An antibody Fv against a Kribbella recombinase catalytic domain

The surface covered by this antibody was largely helical, made of two stretches of the target chain and a short piece of adjoining loop, with exposed hydrophobic side chains among charged ones. The target was a resolvase/invertase-type recombinase catalytic domain-containing protein from Kribbella. All structures and binding outcomes here came from computation, and none was measured in an experiment.

Target sequence: MTDYTRPLLLGYARRDLYLSDQHVARLKAELTKFAAVEGFAMGSTYVEHRESAPAAFNAMVDSIHRYELTAVVIPDWRHLALIGDPERIKQEFERVTGARFMLYDPGP

Starting antibody: VH: EVQLVESGGGLIQPGGSLRLSCAASGLTDDDYYDSWVRQAPGKGLEWVSVIYMFGYISYADSVKGRFTISRDNSKNTLYLQMNSLRAEDTAVYYCARTYDHVESWGQGTLVTVSS VL: DIQMTQSPSSLSASVGDRVTITCQASQDVRKYLNWYQQKPGKAPKLLIYDASNLQTGVPSRFSGSGSGTDFTFTISSLQPEDIATYYCQQDFGNRYTFGQGTRLEIK

Predicted structure:
């Protein structure tokens, strides 16, 4: 019998782009399905609140370093815009963590 | 261009504290990161600390727990609070700012830790 | 931490010579390797970022190449003003390290 462990995928999303906590719960369920399709086990989804930003993003970065993770799923690039310019955030994130962003919803 | 000026260096006894300041002037965009780098007399460069544009902070092991980097955006100033100073902390301390692959350095401030 | 080893530690060359400095990382740093020039009594100056990209205002005689663990810095035709100490530096991850430096002198 061969044991294996799927790599862990984290999620990141802004709370303020959703109307309710139920919408966020629905997103988390969709990200779990996305992870399975992409060959990952789904880990935590870090949800950023405007009043405490960038606390969730930084907690996510800590988890990536601690567990040496390789990827984070976000719904789309608007979710990085609370932290800074998305293109610069993407570049700095990849350099600082060695991980990459994956998009759940790249658009129509 | 961004200009950086360090201040706050000086002579201090072991166990003492100093706070370094790095005042930035020129174009200020929020999408930059700041670093402290030091150089002991006659020695090479040693990275000390960084604060990223997304606010994440990291320290070299040699200073972790003793030094604290911080930024006051309203004054466009970077700080390095240095506590429990040791002789091996003696160095010229530089601040550096990176914006869109352009990197600016200050001219440095000397910290001497000696009895 | 990732160890950065430069070779040589020092060298002398004549004006017009091609100069090559190497840098080896103890772990894969992808392309996240920078080259700095420091003249006596001055702050370091970034010349090359991400292994091969010239910083704004840096003369084209300077170049860099490599990825992973092995990197090369080249001055295609040495000029008198290039006397300095050169450092490689990795900025992959959240803990950065410099090489020990290469002192370049003009014969």
């Amino acid at each position: 019998m061969t044991d294996y462990t799927r790599p862990l995928l984290l999620g990141y999303a802004r709370r303020d782009l959703y109307l309710s906590d139920q919408h966020v719960a629905r997103l988390k369920a969709e990200l779990t399905k996305f992870a399975a399709v992409e060959g990952f086990a789904m880990g935590s989804t870090y949800v950023e609140h405007r009043e405490s930003a960038p606390a969730a993003f930084n907690a996510m970065v800590d988890s990536i370093h601690r567990y040496e993770l390789t990827a984070v799923v976000i719904p789309d690039w608007r979710h990085l815009a609370l932290i800074g310019d998305p293109e610069r955030i993407k570049q700095e994130f990849e350099r600082v963590t060695g991980a990459r962003f994956m998009l759940y919803d790249p658009g129509p | 261009e961004v200009q950086l000026v360090e201040s706050g260096g000086g002579l201090i006894q072991p166990g003492g504290s100093l706070r370094l300041s790095c005042a930035a002037s020129g174009l200020t965009d929020d999408d930059y990161y700041d670093s402290w780098v030091r150089q002991a007399p006659g020695k090479g460069l040693e990275w000390v600390s960084v604060i990223y544009m997304f606010g994440y902070i990291s320290y070299a092991d040699s200073v972790k727990g003793r030094f604290t980097i911080s930024r006051d955006n309203s004054k466009n100033t970077l700080y390095l609070q240095m506590n429990s100073l040791r002789a091996e902390d003696t160095a010229v301390y530089y601040c550096a700012r990176t914006y869109d692959h352009v990197e600016s350095w200050g001219q440095g401030t000397l910290v001497t830790v000696s009895s | 931490d990732i160890q950065m080893t430069q070779s040589p530690s020092s060298l002398s060359a004549s004006v017009g010579d091609r100069v090559t400095i190497t840098c080896q990382a103890s772990q894969d740093v992808r392309k996240y390797l920078n080259w700095y020039q420091q003249k006596p009594g001055k702050a370091p100056k970034l010349l090359i970022y991400d292994a091969s990209n010239l910083q704004t205002g840096v003369p084209s005689r300077f170049s860099g190449s490599g990825s992973g663990t092995d990197f090369t810095f080249t001055i295609s035709s040495l000029q008198p003003e290039d006397i300095a100490t050169y450092y490689c530096q990795q900025d992959f991850g959240n803990r950065y390290t410099f090489g020990q430096g290469t002192r370049l002198e003009i014969k």

Antibody residues are marked HC or LC for the heavy or light chain, and unmarked residues belong to the target. Numbering runs sequentially along each chain shown and follows no antibody scheme.

In the starting model, CDR-H2 lay over Phe57, Asn58, Val61, Asp62, His65, Ile83, Ile89 and Val96. HC Tyr99 and HC Asp100 in CDR-H3 met Arg88, while the light chain gathered around Arg95 and the loop residue Gly98. Each trial was compared with the parent sequence, meaning the best design up to that point.

Our model suggested that HC Y52N/F54A with LC F92G hindered recognition of the target. HC Tyr52 had rested on Val96, HC Phe54 on Phe57, Ile83, Ile89 and Val96, and LC Phe92 on Gly98. Neither HC Ala54 nor LC Gly92 kept a consistent contact, and the antibody moved to another pose, where HC Asn52 hydrogen-bonded to the backbone of Tyr18 and Leu19. Losing three rings at once probably left too little to hold the original site.

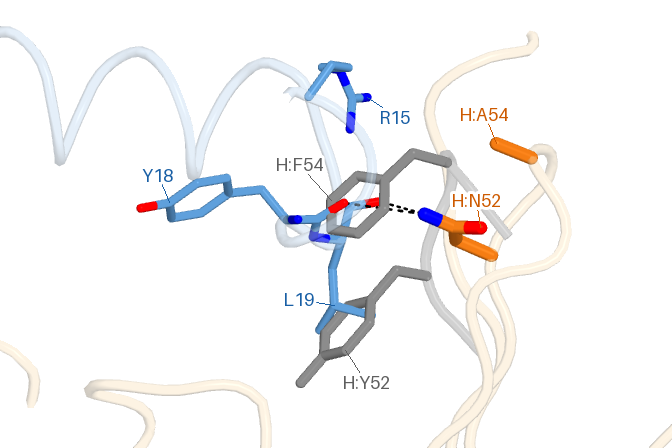
HC F54A/Y52N near target Arg15, Tyr18 and Leu19, with the old binder laid onto the new pose, old side chains in gray, new ones in orange and target residues in blue. Here and below, any dashes link polar atoms that lie close in one sampled model; the discussion ignores those that don't recur across predictions.

By the model's reckoning, the HC Y52W variant was a stronger binder than the parent sequence. Where the tyrosine had covered Val96, the tryptophan covered Arg95 too, a plausible gain because a broad indole can lie against both a valine and the long stem of an arginine. In the light chain, LC Arg30 gained a salt bridge and LC Tyr32 a hydrogen bond to Glu94, although HC Met53 let go of Ile89. The mutation was carried forward.

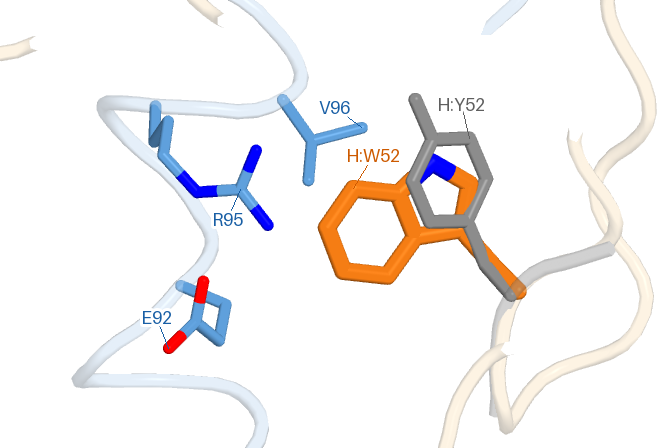
HC Y52W with target Glu92, Arg95 and Val96.

The predicted effect of LC Y32Q was that binding got much weaker. The CDR-L1 tyrosine had lain against Glu94 and Arg95 and hydrogen-bonded to the glutamate. With glutamine, the antibody could not be placed reliably. Glutamine can donate a hydrogen bond but has no ring, so the tyrosine's flat face may have been what mattered.

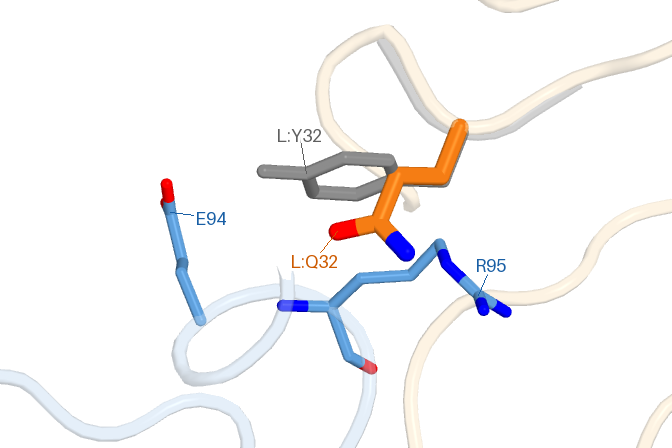
LC Y32Q laid onto the earlier design's pose, beside target Glu94 and Arg95.

With LC Y32W, the binder was predicted to underperform the parent sequence. The tryptophan still leaned on Arg95 but lost both the packing and the hydrogen bond with Glu94, and new contacts from HC Met53 and HC Phe54 to Ile89 did not compensate. The larger ring seemed a poorer fit across the two target side chains.

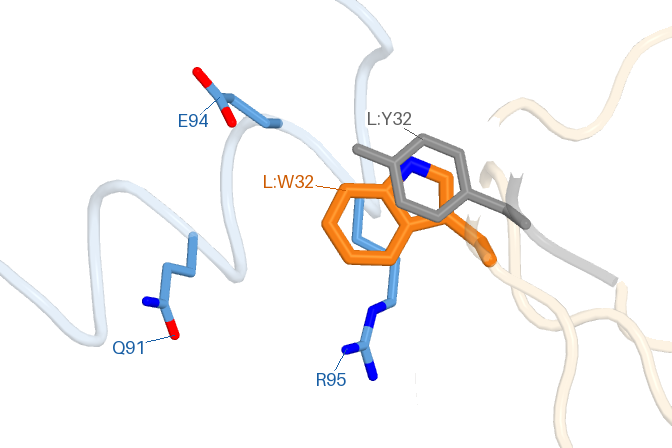
LC Y32W with target Gln91, Glu94 and Arg95.

Our model suggested that HC W52Y/Y56R severely hindered recognition. These mutations took the indole off Arg95 and Val96 and replaced a tyrosine that had stretched across Asn58, Val61, Asp62 and His65, hydrogen-bonding to Asp62. No dependable pose emerged. Since tyrosine at HC 52 had supported a pose in the starting design, suspicion fell on the arginine, which might pair with Asp62 but would be a poor substitute for the ring. It was not tested alone.

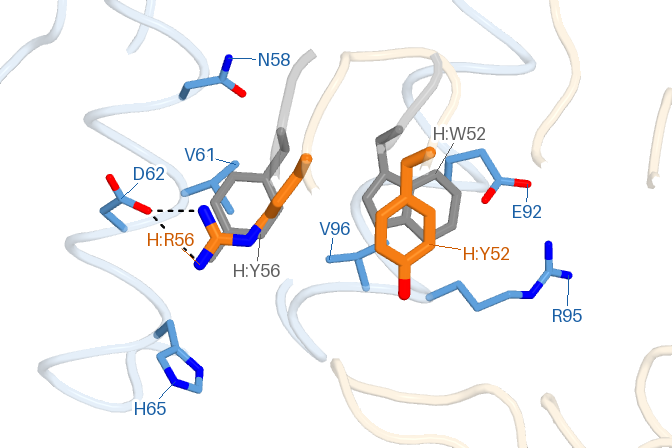
HC Y56R/W52Y with target Asn58, Val61, Asp62, His65, Glu92, Arg95 and Val96.

The variant combining HC D31N with LC Y32Q was modelled as a far weaker binder than the parent sequence. HC Asp31 in CDR-H1 had touched Arg88 while sitting near the like charge of Asp85, so a neutral asparagine might have eased some repulsion. But the LC Tyr32 ring was again missing from Glu94 and Arg95, and again the placement was uncertain. LC Y32Q had done that by itself, so all this showed of HC D31N was that it offered no rescue.

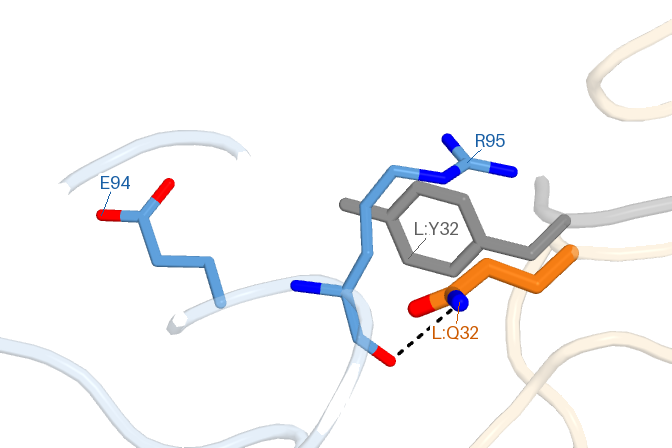
LC Y32Q with target Glu94 and Arg95.

The expected effect of LC Y32H was much weaker binding. Histidine kept an aromatic ring where the tyrosine had met Glu94 and Arg95, but a smaller, more polar one, and the model found no convincing arrangement. Together with glutamine and tryptophan, it suggested that this spot was particular about ring size and character.

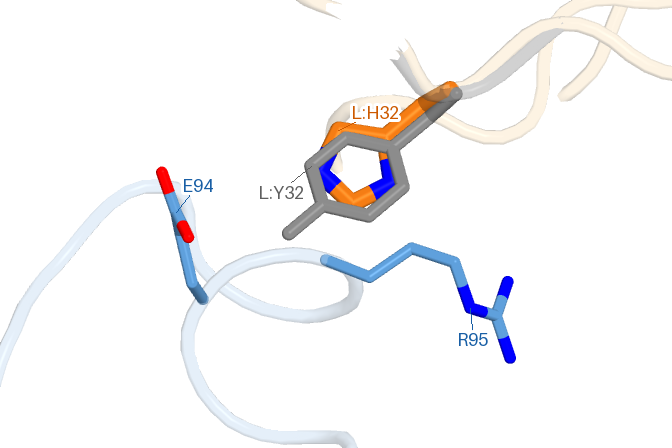
LC Y32H laid onto the earlier design's pose, next to target Glu94 and Arg95.

With HC M53F, the binder was expected to outperform the parent sequence. The methionine had touched only Arg88, whereas the phenylalanine bridged Arg88 and Ile89, presumably because a rigid ring suited the nonpolar surface of the arginine stem and the isoleucine. LC Asp50 gained a salt bridge to Arg95 and HC Tyr56 reached Val96. Hydrogen bonds were lost from HC Tyr56 to Asp62 and from LC Tyr96 and the LC Asp91 backbone to Arg95. This variant became the parent sequence.

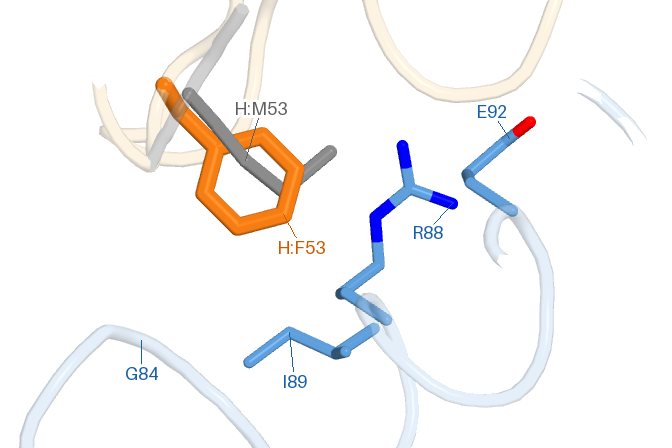
HC M53F with target Gly84, Arg88, Ile89 and Glu92.

Our model suggested that LC Y32F/N94F greatly hindered recognition. LC Phe32 stayed against Glu94 and Arg95 without the hydrogen bond. In CDR-L3, LC Asn94 had touched only His65, and the phenylalanine spread onto Val61 and Thr97 as well. Meanwhile the LC Asp50 salt bridge to Arg95 disappeared, HC Trp52 left Glu92 and HC Tyr56 left Val96, though it regained Asp62. The added bulk may have nudged the interface out of register, but the contacts did not fully explain so large a drop.

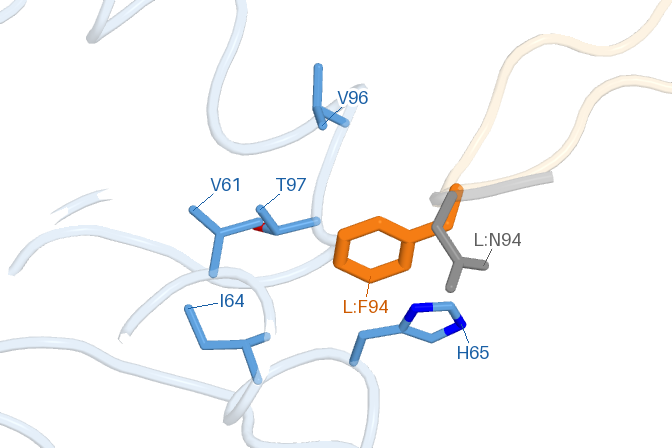
LC N94F with target Val61, Ile64, His65, Val96 and Thr97.

By the model's reckoning, HC Y33T/F54W with LC Y32F made a stronger binder than the parent sequence. Neither tyrosine nor threonine at HC 33 held a lasting contact in this comparison. HC Trp54 kept the phenylalanine's place on Phe57 and Val96 and hydrogen-bonded to Asn58 through its side chain instead of the backbone, as an indole NH allows. LC Phe32 still lay on Glu94 and Arg95, and HC Tyr56 recovered its bond to Asp62. HC Asp31 no longer sat close to Asp85. All three mutations were kept, with the credit undivided. Evidently LC 32 could do without its hydroxyl, which pointed to LC N94F as the likelier problem in the preceding trial.

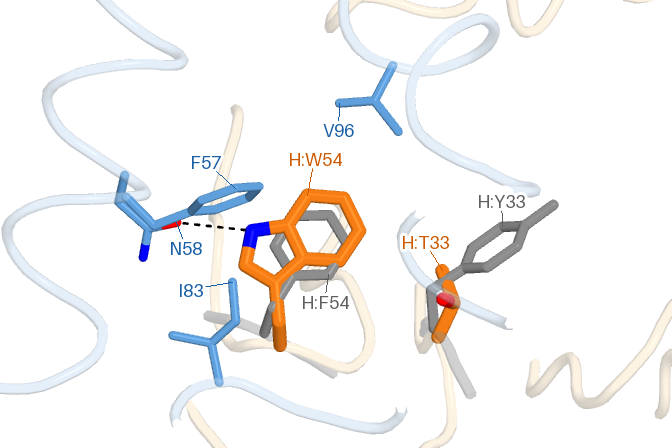
HC F54W/Y33T with target Phe57, Asn58, Ile83 and Val96.

The predicted effect of HC D31F/I57T/H101F was weaker binding. HC Asp31 had made a backbone hydrogen bond to Arg88, and the phenylalanine instead lay over Gly84, Asp85 and Arg88. HC 57 was out of contact before and after. In CDR-H3, HC His101 had grazed Glu92 and Arg95, and its replacement made no stable contact. Covering the charged Asp85 with a nonpolar ring may have cost more than a new salt bridge from HC Asp29 to Arg88 returned, although the mutations could not be separated.

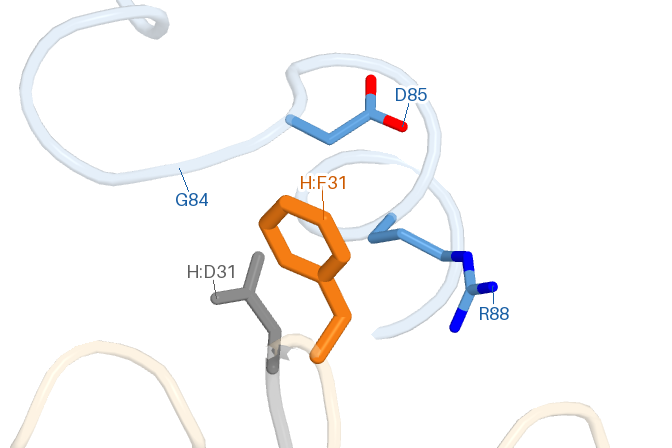
HC D31F with target Gly84, Asp85 and Arg88.

With HC I57T/S58M, the binder was predicted to outperform the parent sequence. Neither CDR-H2 position held on to the target before or after, so direct contacts did not explain the gain. Nearby, HC Trp52 picked up Glu92 and Arg95 and HC Tyr56 picked up Val96, while HC Phe53 left Glu92. The pair may have adjusted how the loop presented its rings. Both were carried forward.

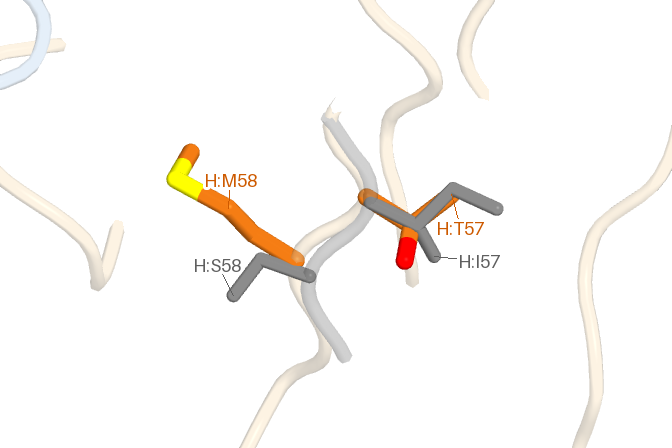
HC S58M/I57T, with no target residue near enough to be drawn.

Our model suggested that HC W54F/M58S, a double reversion, hindered recognition. HC Phe54 added Ile83 and Ile89 to its contacts with Phe57 and Val96, but could not make the side-chain hydrogen bond to Asn58, which now bonded to the HC Gly55 backbone. HC 58 remained out of contact, and HC Tyr56 lost its packing against Asp62 and His65. The result argued for the tryptophan, the methionine or both, and showed that one residue touching more neighbors need not improve the prediction.

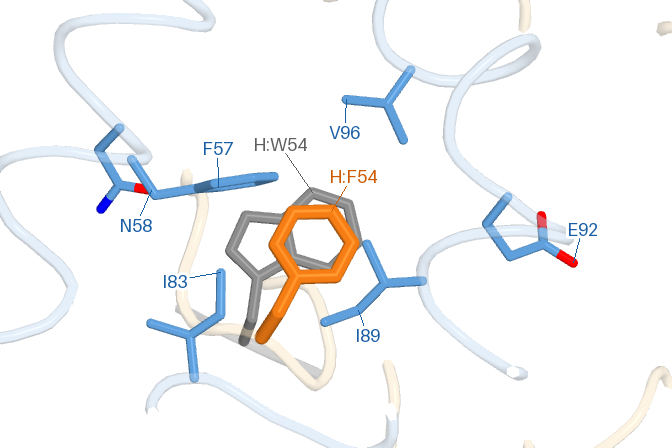
HC W54F with target Phe57, Asn58, Ile83, Ile89, Glu92 and Val96.

The variant with HC F53P and LC F32Y was modelled as a weaker binder than the parent sequence. Proline only brushed Arg88, where the phenylalanine had covered Arg88 and Ile89, and HC Tyr99 also came off Arg88. LC Tyr32 restored the hydrogen bond to Glu94, but that was not enough. As tyrosine had served well there earlier, the proline was the likelier cause, removing a ring and constraining the CDR-H2 backbone.

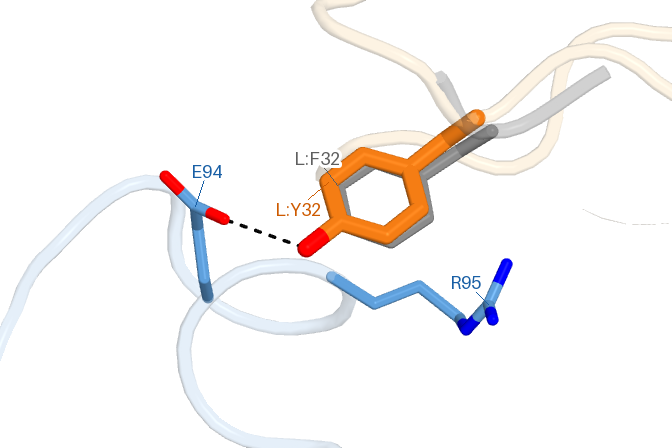
LC F32Y with target Glu94 and Arg95.

The computed effect of LC F92W was that binding weakened. The CDR-L3 phenylalanine had sat against Arg95 and Gly98, and the tryptophan kept only Gly98. LC Arg30 also lost its packing against Glu94 and Gly98, suggesting that the larger ring crowded its neighbor at the end of the target helix.

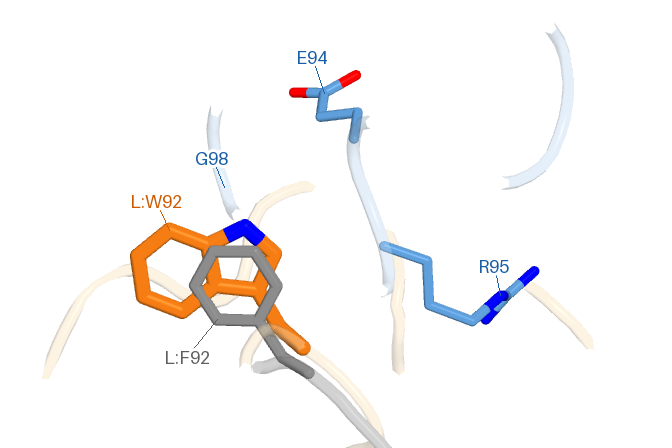
LC F92W with target Glu94, Arg95 and Gly98.

With LC D91T/F92W, the binder was expected to underperform the parent sequence. LC Asp91 had lain against Arg95 and formed a salt bridge with it, whereas threonine offered only a neutral hydrogen bond. LC Trp92 again missed Arg95. An acid seemed the more natural partner for the arginine, but LC F92W was already unfavorable alone, so the threonine's own cost was unclear.

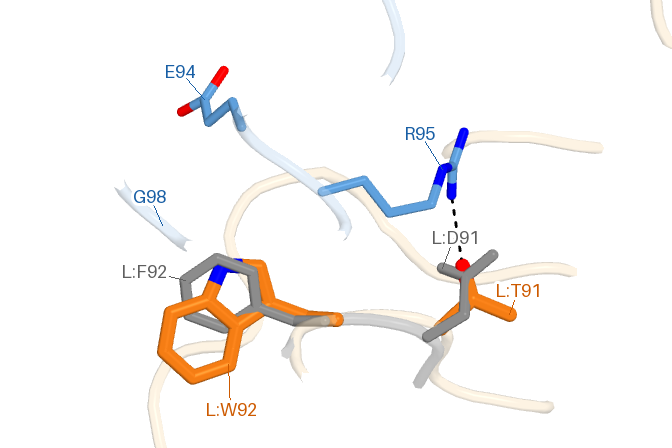
LC F92W/D91T with target Glu94, Arg95 and Gly98.

Our model suggested that HC F53Y/Y56F hindered recognition. In effect, a hydroxyl moved from one ring to another. HC Tyr53 stayed on Arg88 and Ile89 and added a hydrogen bond to the Ile89 backbone, while HC Phe56 kept all the tyrosine's packing but lost the bond to Asp62. The bond to a charged partner may have been worth more, or the new hydroxyl may have been costly to bury.

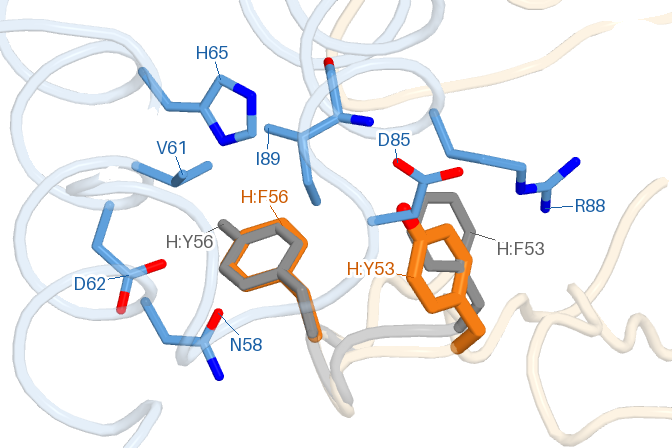
HC Y56F/F53Y with target Asn58, Val61, Asp62, His65, Asp85, Arg88 and Ile89.

By the model's reckoning, HC W52P with LC R30Y/F92H gave a far weaker binder than the parent sequence. HC Trp52 had spanned Glu92, Arg95 and Val96, and proline scarcely reached Val96. LC Arg30 had formed a salt bridge with Glu94 and a hydrogen bond to the Gly98 backbone, and tyrosine kept neither. LC His92 only skimmed the surface that phenylalanine had covered. Neighboring CDR-H2 residues moved onto Glu92 and Val96, but apparently could not offset losses in both chains.

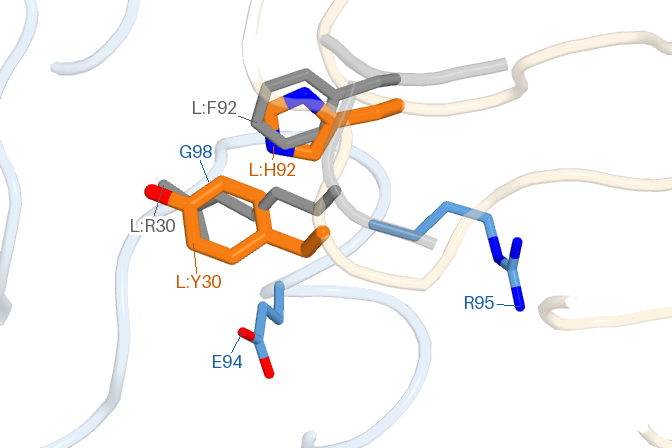
LC F92H/R30Y with target Glu94, Arg95 and Gly98.

The best design overall carried HC Y33T/Y52W/M53F/F54W/I57T/S58M and LC Y32F. It was predicted to bind far better than the starting antibody, with a confidently modelled interface.

Final antibody: VH: EVQLVESGGGLIQPGGSLRLSCAASGLTDDDYTDSWVRQAPGKGLEWVSVIWFWGYTMYADSVKGRFTISRDNSKNTLYLQMNSLRAEDTAVYYCARTYDHVESWGQGTLVTVSS VL: DIQMTQSPSSLSASVGDRVTITCQASQDVRKFLNWYQQKPGKAPKLLIYDASNLQTGVPSRFSGSGSGTDFTFTISSLQPEDIATYYCQQDFGNRYTFGQGTRLEIK

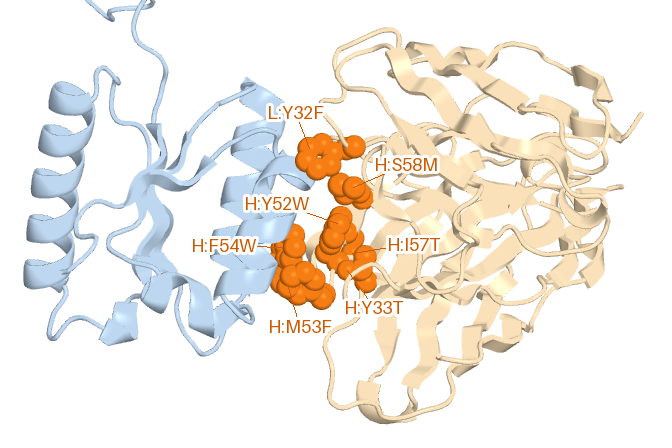
The whole final complex, with the target in pale blue, the binder in pale orange and side chains that differ from the start as orange spheres.

Taken together, the predictions favored a cluster of aromatic rings in CDR-H2: tryptophan at HC 52 over Glu92, Arg95 and Val96, and phenylalanine at HC 53 on Arg88 and Ile89, each supported by a single mutation. With less direct evidence, they favored tryptophan at HC 54 for Phe57, Val96 and Asn58, and tyrosine at HC 56, lying along the helix with its hydroxyl on Asp62. Threonine at HC 33 and HC 57 and methionine at HC 58 came with predicted gains but had no clear contact role.

In the light chain, the predictions favored a six-membered ring at LC 32 against Glu94 and Arg95, and phenylalanine at LC 92 beside Gly98. The preferred design also matched the target's charges, with LC Arg30 for Glu94 and LC Asp50 and LC Asp91 for Arg95. The clearest things to avoid were glutamine, histidine or tryptophan at LC 32 and tryptophan at LC 92. Proline or small residues in place of the CDR-H2 rings, arginine at HC 56 and phenylalanine at HC 31 or LC 94 were also disfavored, though they were seen only in combination with other mutations.